Interviewer: The target is a bacteriophage CI repressor N-terminal domain-containing protein from an unclassified Sulfurovum, possibly just one domain of it.

Target sequence: MIEFDDTITRLKQVLAQKTQKEKILDKEVAASLQLSPQYFAVIKRRKKIPYEALAHFSKQHGINLNWLLLAQDPPYLT

Starting nanobody, numbered sequentially along the chain: QVQLVESGGGLVQAGGSLRLSCAASGFTFKVWRMEWYRQAPGKEREGSVAVIDRGHGTRYADSVKGRFTISRDNAKNTVYLQMNSLKPEDTAVYYCNVITKDEDGEVFFYWGQGTQVTVSA

In silico complex, binder last:
């Protein structure tokens, strides 16, 4: 099952590893998805998965989209 | 201050076993996920080889399934990776990663400095 909160946590994990930060803010998540902070707040409240934005993020960062959505290893495509 | 310290690495012959430990200190938040990942010399980081997820149980990469076992001792705030039937391909630096959530749902990420595992033929 694809869960909004788990998907965003894995996205935050990617960002935390790249930036060496222990915490990733919602505005940083929104920026990484090329979404406005206002729009991201709406989809977070509704638990609406931004599939197209996640697909672009995964392509940009070499991420396995199935890992991002479903926790199916490996996380990185090489 | 949150600290993760990996230990238990070393040199072992193929077919041997090692038990890695990841001791966590300084947490005031609940642990949401604990995982081990590895990076072999000159190669990109592999995905998680073993994971304990809240609500999803344990998971293993296909390359280690049946040989590695992840476990947790809550009283000692420690996670373990039992590695059996080791192969030269298992040679890597092994890293522990911990993800916590506070009561507001804020997510925090911690990782250690790694422990070297070398498996000789």
């Amino acid at each position: 099952m694809i869960e909004f909160d788990d998907t965003i946590t894995r996205l935050k994990q990617v960002l935390a590893q790249k930036t060496q930060k222990e915490k990733i803010l919602d505005k940083e998540v929104a920026a990484s998805l090329q979404l406005s902070p206002q729009y991201f707040a709406v989809i977070k409240r509704r638990k609406k998965i931004p599939y197209e934005a996640l697909a672009h993020f995964s392509k940009q960062h070499g991420i396995n989209l199935n890992w991002l959505l479903l926790a199916q290893d490996p996380p990185y495509l090489t | 201050q949150v600290q993760l310290v990996e230990s238990g690495g070393g040199l072992v012959q193929a077919g041997g076993s090692l038990r890695l430990s990841c001791a966590a200190s300084g947490f005031t938040f609940k642990v949401w996920r604990m995982e081990w990942y590895r990076q072999a010399p000159g190669k990109e980081r592999e995905g998680s080889v073993a994971v304990i997820d809240r609500g999803h149980g344990t998971r293993y990469a296909d390359s280690v399934k049946g040989r590695f076992t992840i476990s947790r001792d809550n009283a000692k705030n420690t996670v373990y990776l039992q590695m059996n039937s080791l192969k030269p391909e298992d040679t890597a630096v092994y890293y522990c990663n911990v993800i916590t959530k506070d009561e507001d749902g804020e997510v925090f990420f911690y990782w250690g400095q790694g422990t070297q595992v070398t498996v000789s033929a």

Designer: All structures and binding effects here are computed predictions, not experimental measurements.

Interviewer: The first trial is G47→S, at a framework glycine that only grazes the target's P75. What happens?

Designer: Predicted binding is essentially unchanged, so the starting design remains the baseline. Serine finds no lasting contact, and the binder's R45 loses its hydrogen bond to the target's Q17. The side chain is probably too short to be useful here.

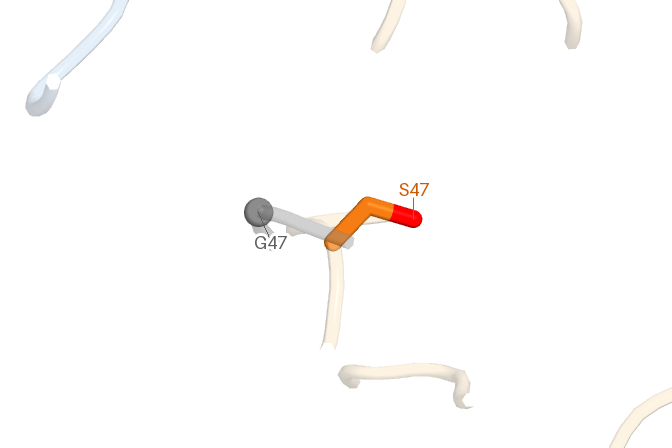
G47→S with the old binder overlaid on the new pose, old side chain gray and new orange; target residues, blue in these close-ups, are too distant to appear. Here and below, any dashes link polar atoms that lie close in one sampled model; only those that persist from model to model count as bonds in the text.

Interviewer: In CDR3, V107 brushes the target's T9, E22 and K23. What does V107→P do?

Designer: It ranks far higher and becomes the baseline. Proline settles against T9 and K12 on the target's helix. Nearby, the binder's K101 gains a hydrogen bond to T9 and its E106 a salt bridge with K12, though E106 also nears the target's like-charged D26. Replacing the branched valine may let the loop sit closer to the helix.

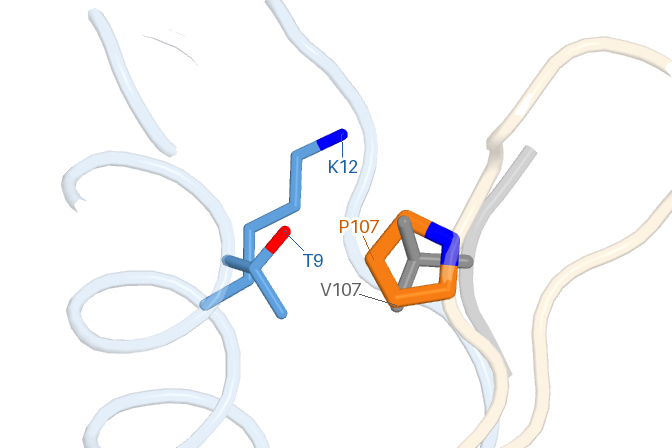
V107→P with target residues T9 and K12.

Interviewer: F109, also in CDR3, lies against the target's K12, Q13, A16 and E22, and its backbone hydrogen-bonds to that of E22. How does F109→N fare?

Designer: Predicted binding is sharply reduced, and the edit is dropped. The nanobody can no longer be placed reliably, so there are no new contacts to describe. A small polar amide probably cannot replace a ring that covers alanine and the hydrocarbon parts of the surrounding side chains.

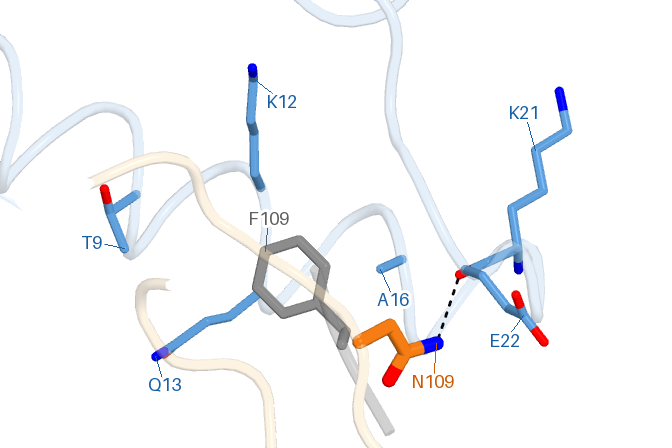
F109→N with target residues T9, K12, Q13, A16, K21 and E22.

Interviewer: Now V51→T, G105→N and F108→H come together. V51 in CDR2 and G105 in CDR3 have no stable contact, while F108 in CDR3 rests on the target's K23.

Designer: The modelled interface deteriorates, and none is kept. T51 and N105 stay clear of the target, and H108 only skims its E22 and K23. The binder's W32 and K101 both lose hold of the target's T9. Poorer coverage of the lysine could contribute, but the edits cannot be judged separately.

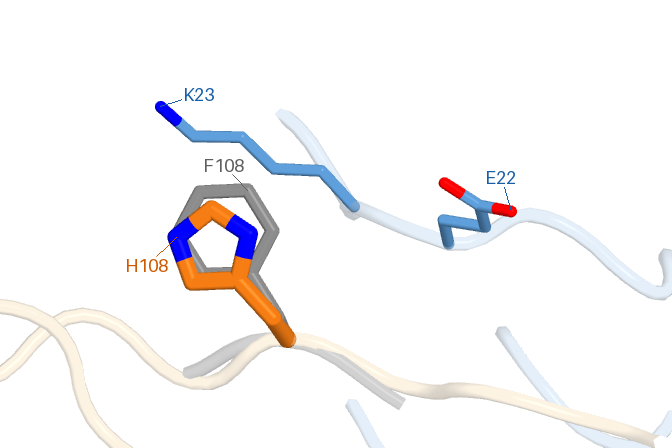
F108→H with target residues E22 and K23.

Interviewer: What about F108→V alone, replacing the ring that lies on the target's K23?

Designer: That ranks lower, so phenylalanine stays. Valine touches both E22 and K23, and the binder's D102 gains a salt bridge with K23, but W32 and K101 again let go of the target's T9. A flat ring may suit the lysine's long hydrocarbon stem better and help position the rest of the loop.

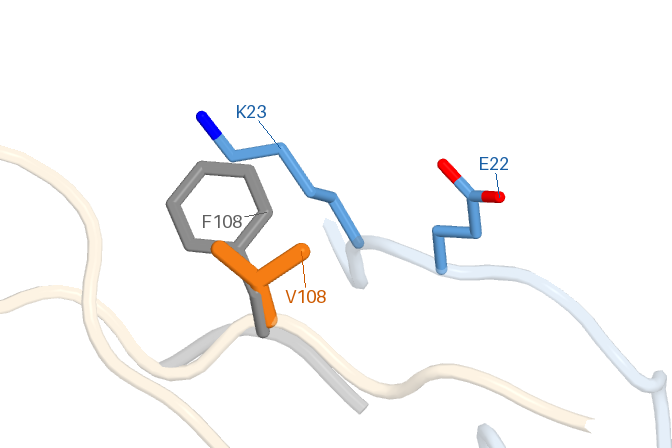
F108→V with target residues E22 and K23.

Interviewer: F109→W enlarges the ring that sits among the target's K12, Q13, A16 and E22. What is the result?

Designer: The modelled interface deteriorates badly, and the baseline stands. Tryptophan keeps those contacts and the backbone bond, and even adds a hydrogen bond to Q13. However, the binder's P107 comes away from the target's T9 and K12, and K101 loses its bond to T9. The larger ring seems to fit at its neighbours' expense.

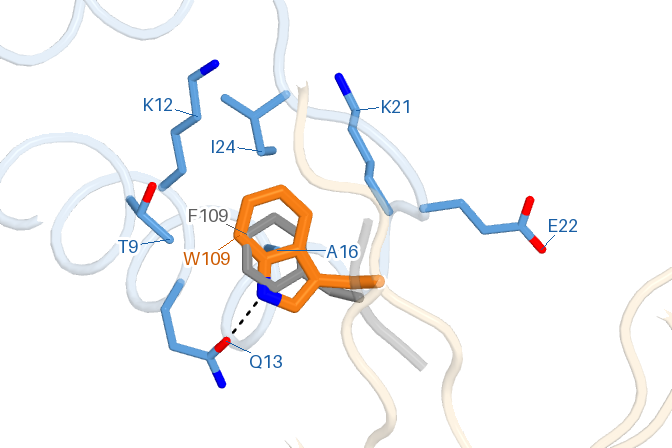
F109→W with target residues T9, K12, Q13, A16, K21, E22 and I24.

Interviewer: I52→L changes a CDR2 residue with no persistent target contact. How does it compare?

Designer: It ranks about level and is not adopted. Leucine makes no lasting contact either, so the target probably has little way to distinguish these similar side chains.

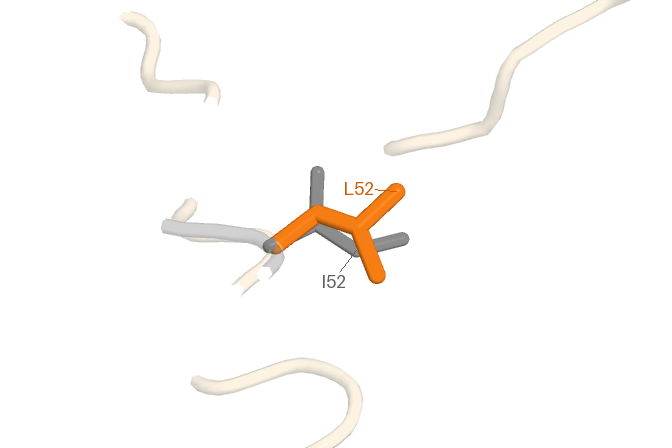
I52→L, with no target residue near enough to be drawn.

Interviewer: P107→A removes the proline ring from against the target's T9 and K12. What follows?

Designer: Predicted binding is about unchanged, and proline stays. Alanine only brushes T9, E22 and K23, while the binder's K101 gains a salt bridge with the target's D6, and E106 moves clear of the target's D26. Since alanine does about as well, the earlier gain may owe more to removing valine than to proline's rigidity or contacts.

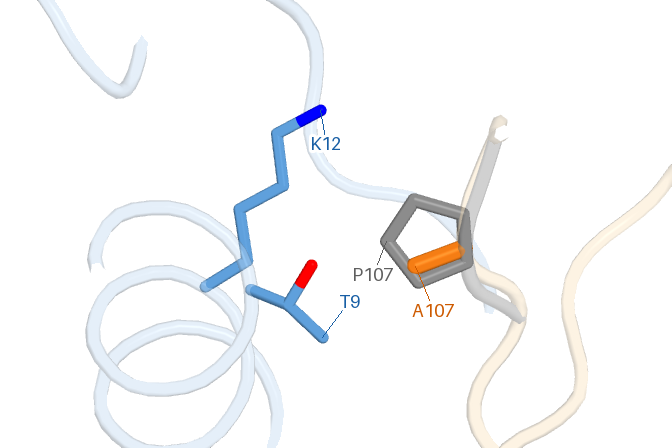
P107→A with target residues T9 and K12.

Interviewer: The framework's G47 makes glancing contact with the target's P75 and Y76. What about G47→M?

Designer: Predicted binding is improved, and this is the new baseline. Methionine reaches Q17 on the target's helix and P75 and Y76 near its C-terminus. The binder's S48 also meets P75, and its W111 hydrogen-bonds to Q17. A long, flexible, nonpolar side chain plausibly fills space beside those rings that glycine and serine leave empty.

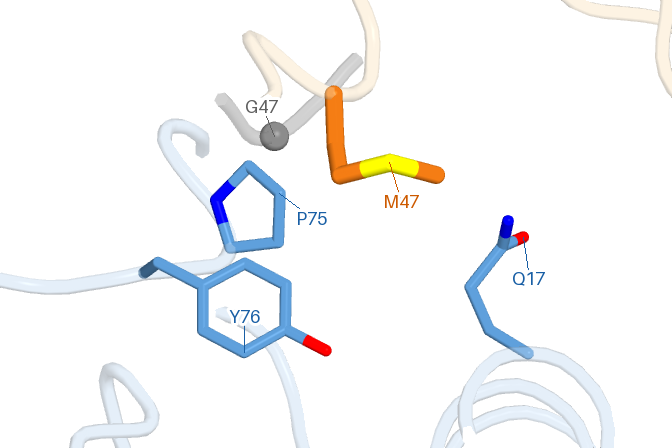
G47→M with target residues Q17, P75 and Y76.

Interviewer: Y110 in CDR3 leans on the target's E22. What does Y110→F show?

Designer: The ranking hardly moves, and the baseline keeps tyrosine. Phenylalanine lies against E22 too, which suggests that the hydroxyl contributes little.

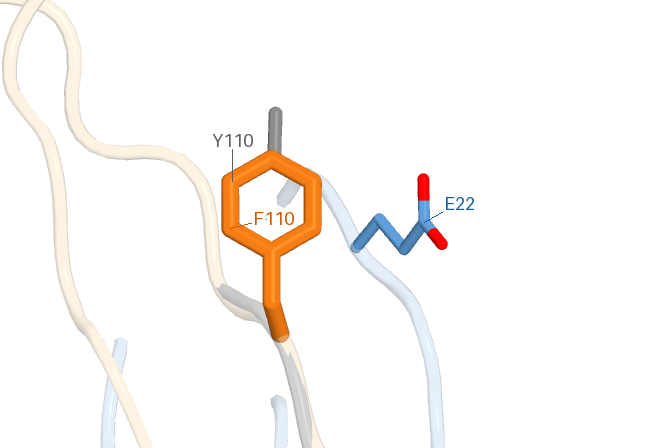
Y110→F with target residue E22.

Interviewer: This trial combines N97→Y, T100→A and F108→Y, all in CDR3. N97 just reaches the target's Q13, T100 has no regular partner, and F108 covers the target's K23.

Designer: The modelled interface improves, and all three enter the baseline. Y97 lies across the target's Q13 and Q17, Y108 keeps the K23 contact and adds a hydrogen bond to it, and A100 stays out of contact. Tyrosine offers both a broad face and a polar tip, so either new ring could help, but this trial cannot divide the credit.

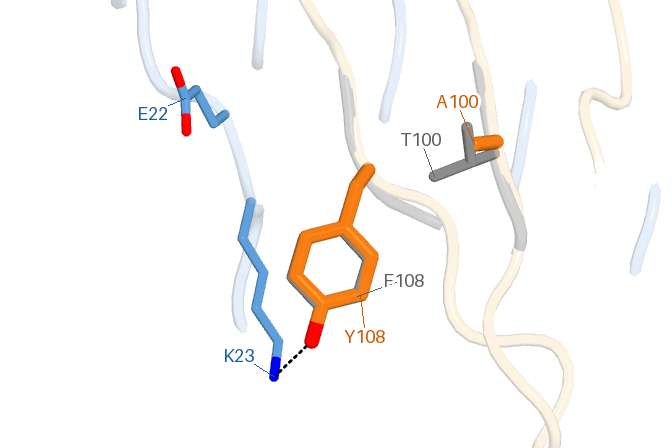
F108→Y and T100→A with target residues E22 and K23.

Interviewer: F109→M puts a flexible chain where the ring meets the target's K12, Q13, A16 and E22. How does that rank?

Designer: Lower, so it is set aside. Methionine keeps K12, A16 and the backbone bond to E22, but no longer lies against Q13 or E22. The binder's R33 also loses a hydrogen bond to Q13. Being nonpolar is apparently not enough, and the site seems to prefer the shape of a phenyl ring.

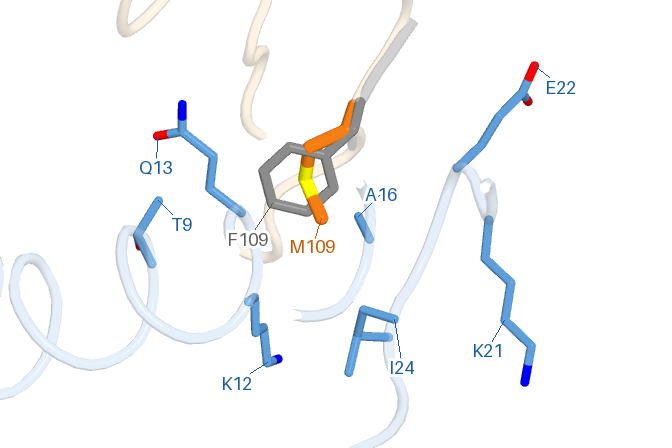
F109→M with target residues T9, K12, Q13, A16, K21, E22 and I24.

Interviewer: Y97 spans the target's Q13 and Q17. What happens with Y97→Q?

Designer: Predicted binding is reduced, and tyrosine is retained. Glutamine hydrogen-bonds to both target residues, but the binder's Y37 and W111 lose their contacts with Q17, and its R59 leaves the target's D73. Those new bonds probably do not repay the loss of a broad ring, since exposed amides can bond to water just as well.

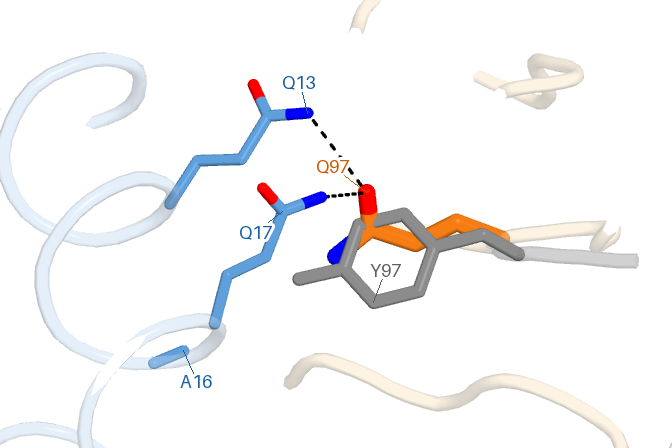
Y97→Q with target residues Q13, A16 and Q17.

Interviewer: Consider P107→Q, Y108→L and F109→L together. On the target, P107 contacts T9 and K12, Y108 touches and hydrogen-bonds to K23, and F109 meets K12, Q13, A16 and E22.

Designer: The variant ranks far lower and is discarded. No dependable binding pose emerges. Losing adjacent aromatic rings is a plausible cause, given the single edits at 108 and 109, but no one change can be blamed here.

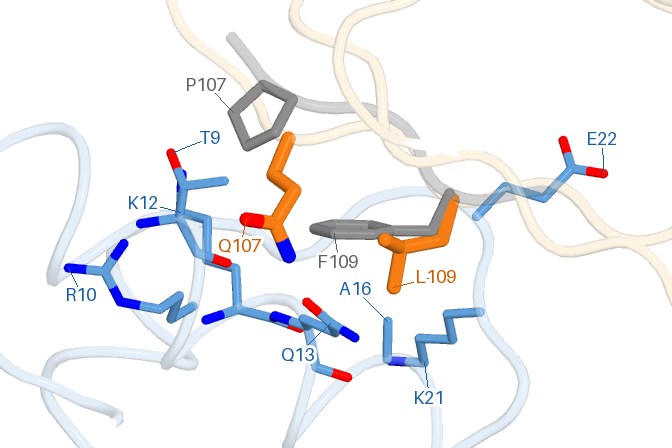
F109→L and P107→Q, overlaid on the earlier design's pose, with target residues T9, R10, K12, Q13, A16, K21 and E22.

Interviewer: Y110→H places a smaller, more polar ring where tyrosine touches the target's E22. Does it matter?

Designer: Predicted binding stays much the same, as does the baseline. Histidine keeps the contact and adds a hydrogen bond to E22, with no evident benefit. This position appears tolerant, at least among the rings tried.

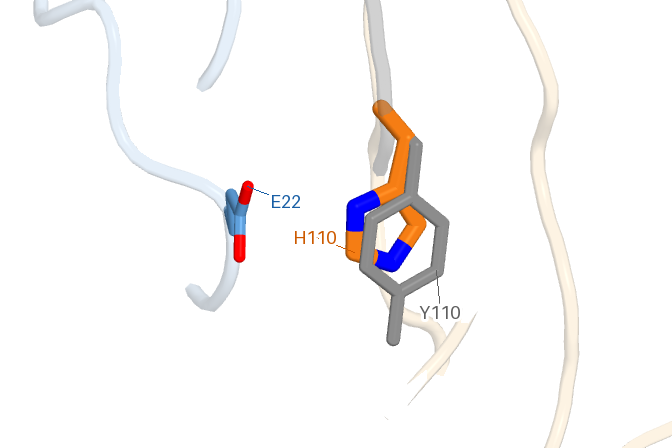
Y110→H with target residue E22.

Interviewer: What of Y97→H, Y108→F and F109→L in combination? Y97 covers the target's Q13 and Q17, Y108 bonds to and rests on its K23, and F109 contacts its K12, Q13, A16 and E22.

Designer: There is a large drop in predicted binding, and none carries forward. H97 hydrogen-bonds to Q13 but gives up the broad contact, and F108 touches K23 without the hydrogen bond. L109 keeps K12, Q13 and the backbone bond but no longer lies against A16 or E22. Each position loses something, so the cost may be shared.

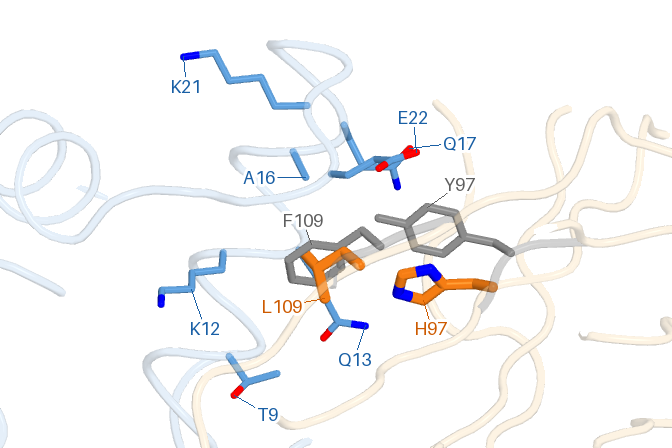
F109→L and Y97→H with target residues T9, K12, Q13, A16, Q17, K21 and E22.

Interviewer: I99 in CDR3 sits against the target's Q13. How does I99→N turn out?

Designer: It ranks much lower, so isoleucine remains. Asparagine loses Q13 and merely grazes the target's T9. The binder's K101 also loses its bond to T9, and R59 its contact with the target's D73. Isoleucine probably supplies nonpolar bulk that both covers the helix and supports CDR3.

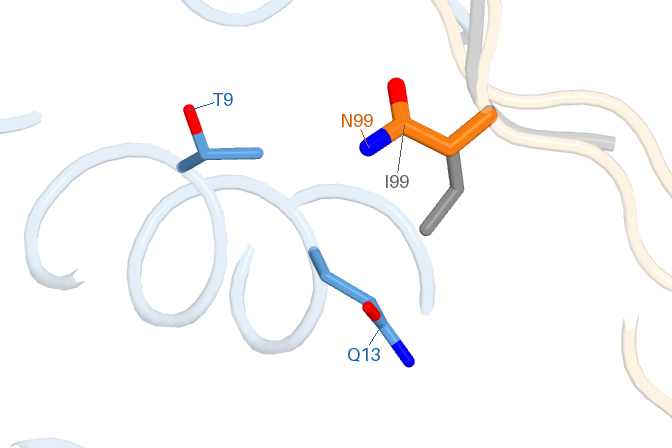
I99→N with target residues T9 and Q13.

Interviewer: Y97→D puts a short acid in place of the ring on the target's Q13 and Q17. What is predicted?

Designer: The modelled interface deteriorates, and the edit is not taken up. Aspartate hydrogen-bonds to Q17 without covering either glutamine. The binder's R33 loses its bond to Q13, and W111 shifts from Q17 to the target's Q20 and K21. As with glutamine, polar bonding seems a poor substitute for the ring's surface.

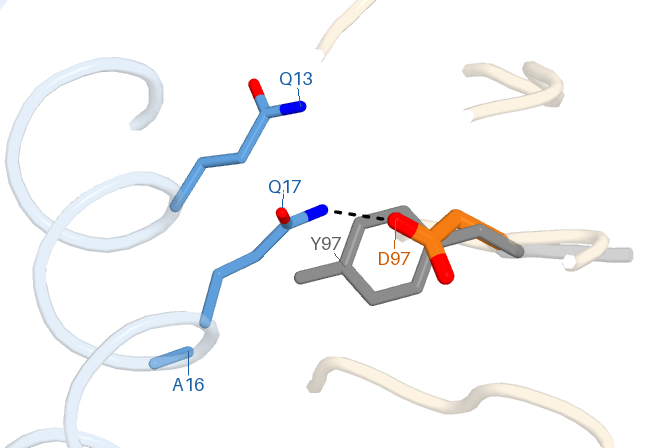
Y97→D with target residues Q13, A16 and Q17.

Interviewer: In the current baseline, M47 rests against the target's P75 and Y76. What does M47→H give?

Designer: The two rank about equally, and methionine stays. Histidine touches only Y76, which suggests that reaching this patch matters more than the exact chemistry.

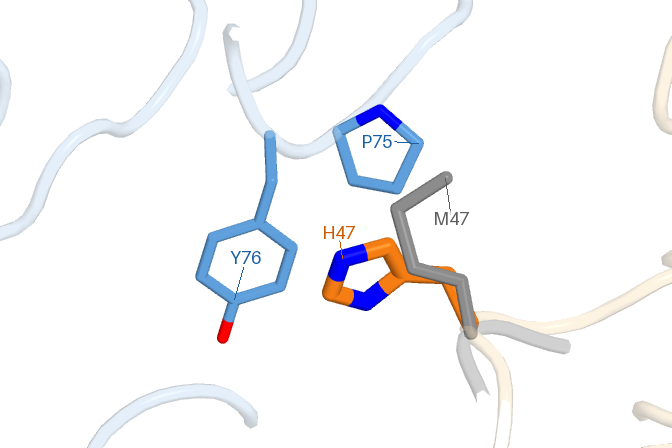
M47→H with target residues P75 and Y76.

Interviewer: Which design is best overall?

Designer: The one carrying G47→M, N97→Y, T100→A, V107→P and F108→Y. It ranks far higher than the start, and its interface is predicted with confidence.

Final sequence: QVQLVESGGGLVQAGGSLRLSCAASGFTFKVWRMEWYRQAPGKEREMSVAVIDRGHGTRYADSVKGRFTISRDNAKNTVYLQMNSLKPEDTAVYYCYVIAKDEDGEPYFYWGQGTQVTVSA

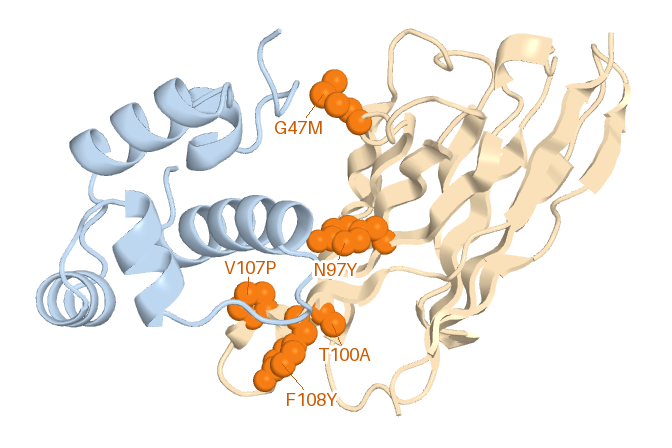
The final complex, with the target pale blue, the binder pale orange and side chains that differ from the start as orange spheres.

Interviewer: So what does this target want from a binder?

Designer: The predictions favor a CDR3 that covers the target's helix from T9 to Q17 and the adjoining loop at E22 and K23. On the binder, that means phenylalanine at 109, with its backbone bond to E22, isoleucine at 99 against Q13, and tyrosine at 97 across Q13 and Q17. Position 108 does best with tyrosine or phenylalanine on K23, and 107 with proline or alanine. Framework position 47 benefits from a side chain long enough to reach the target's Y76, such as methionine or histidine, while 110 accepts several rings.

The predictions argue against valine at 107 or 108, against small polar residues at 97, 99 or 109, and against either tryptophan or methionine at 109. Above all, they favor well-fitted side chains over extra hydrogen bonds gained by giving up that fit.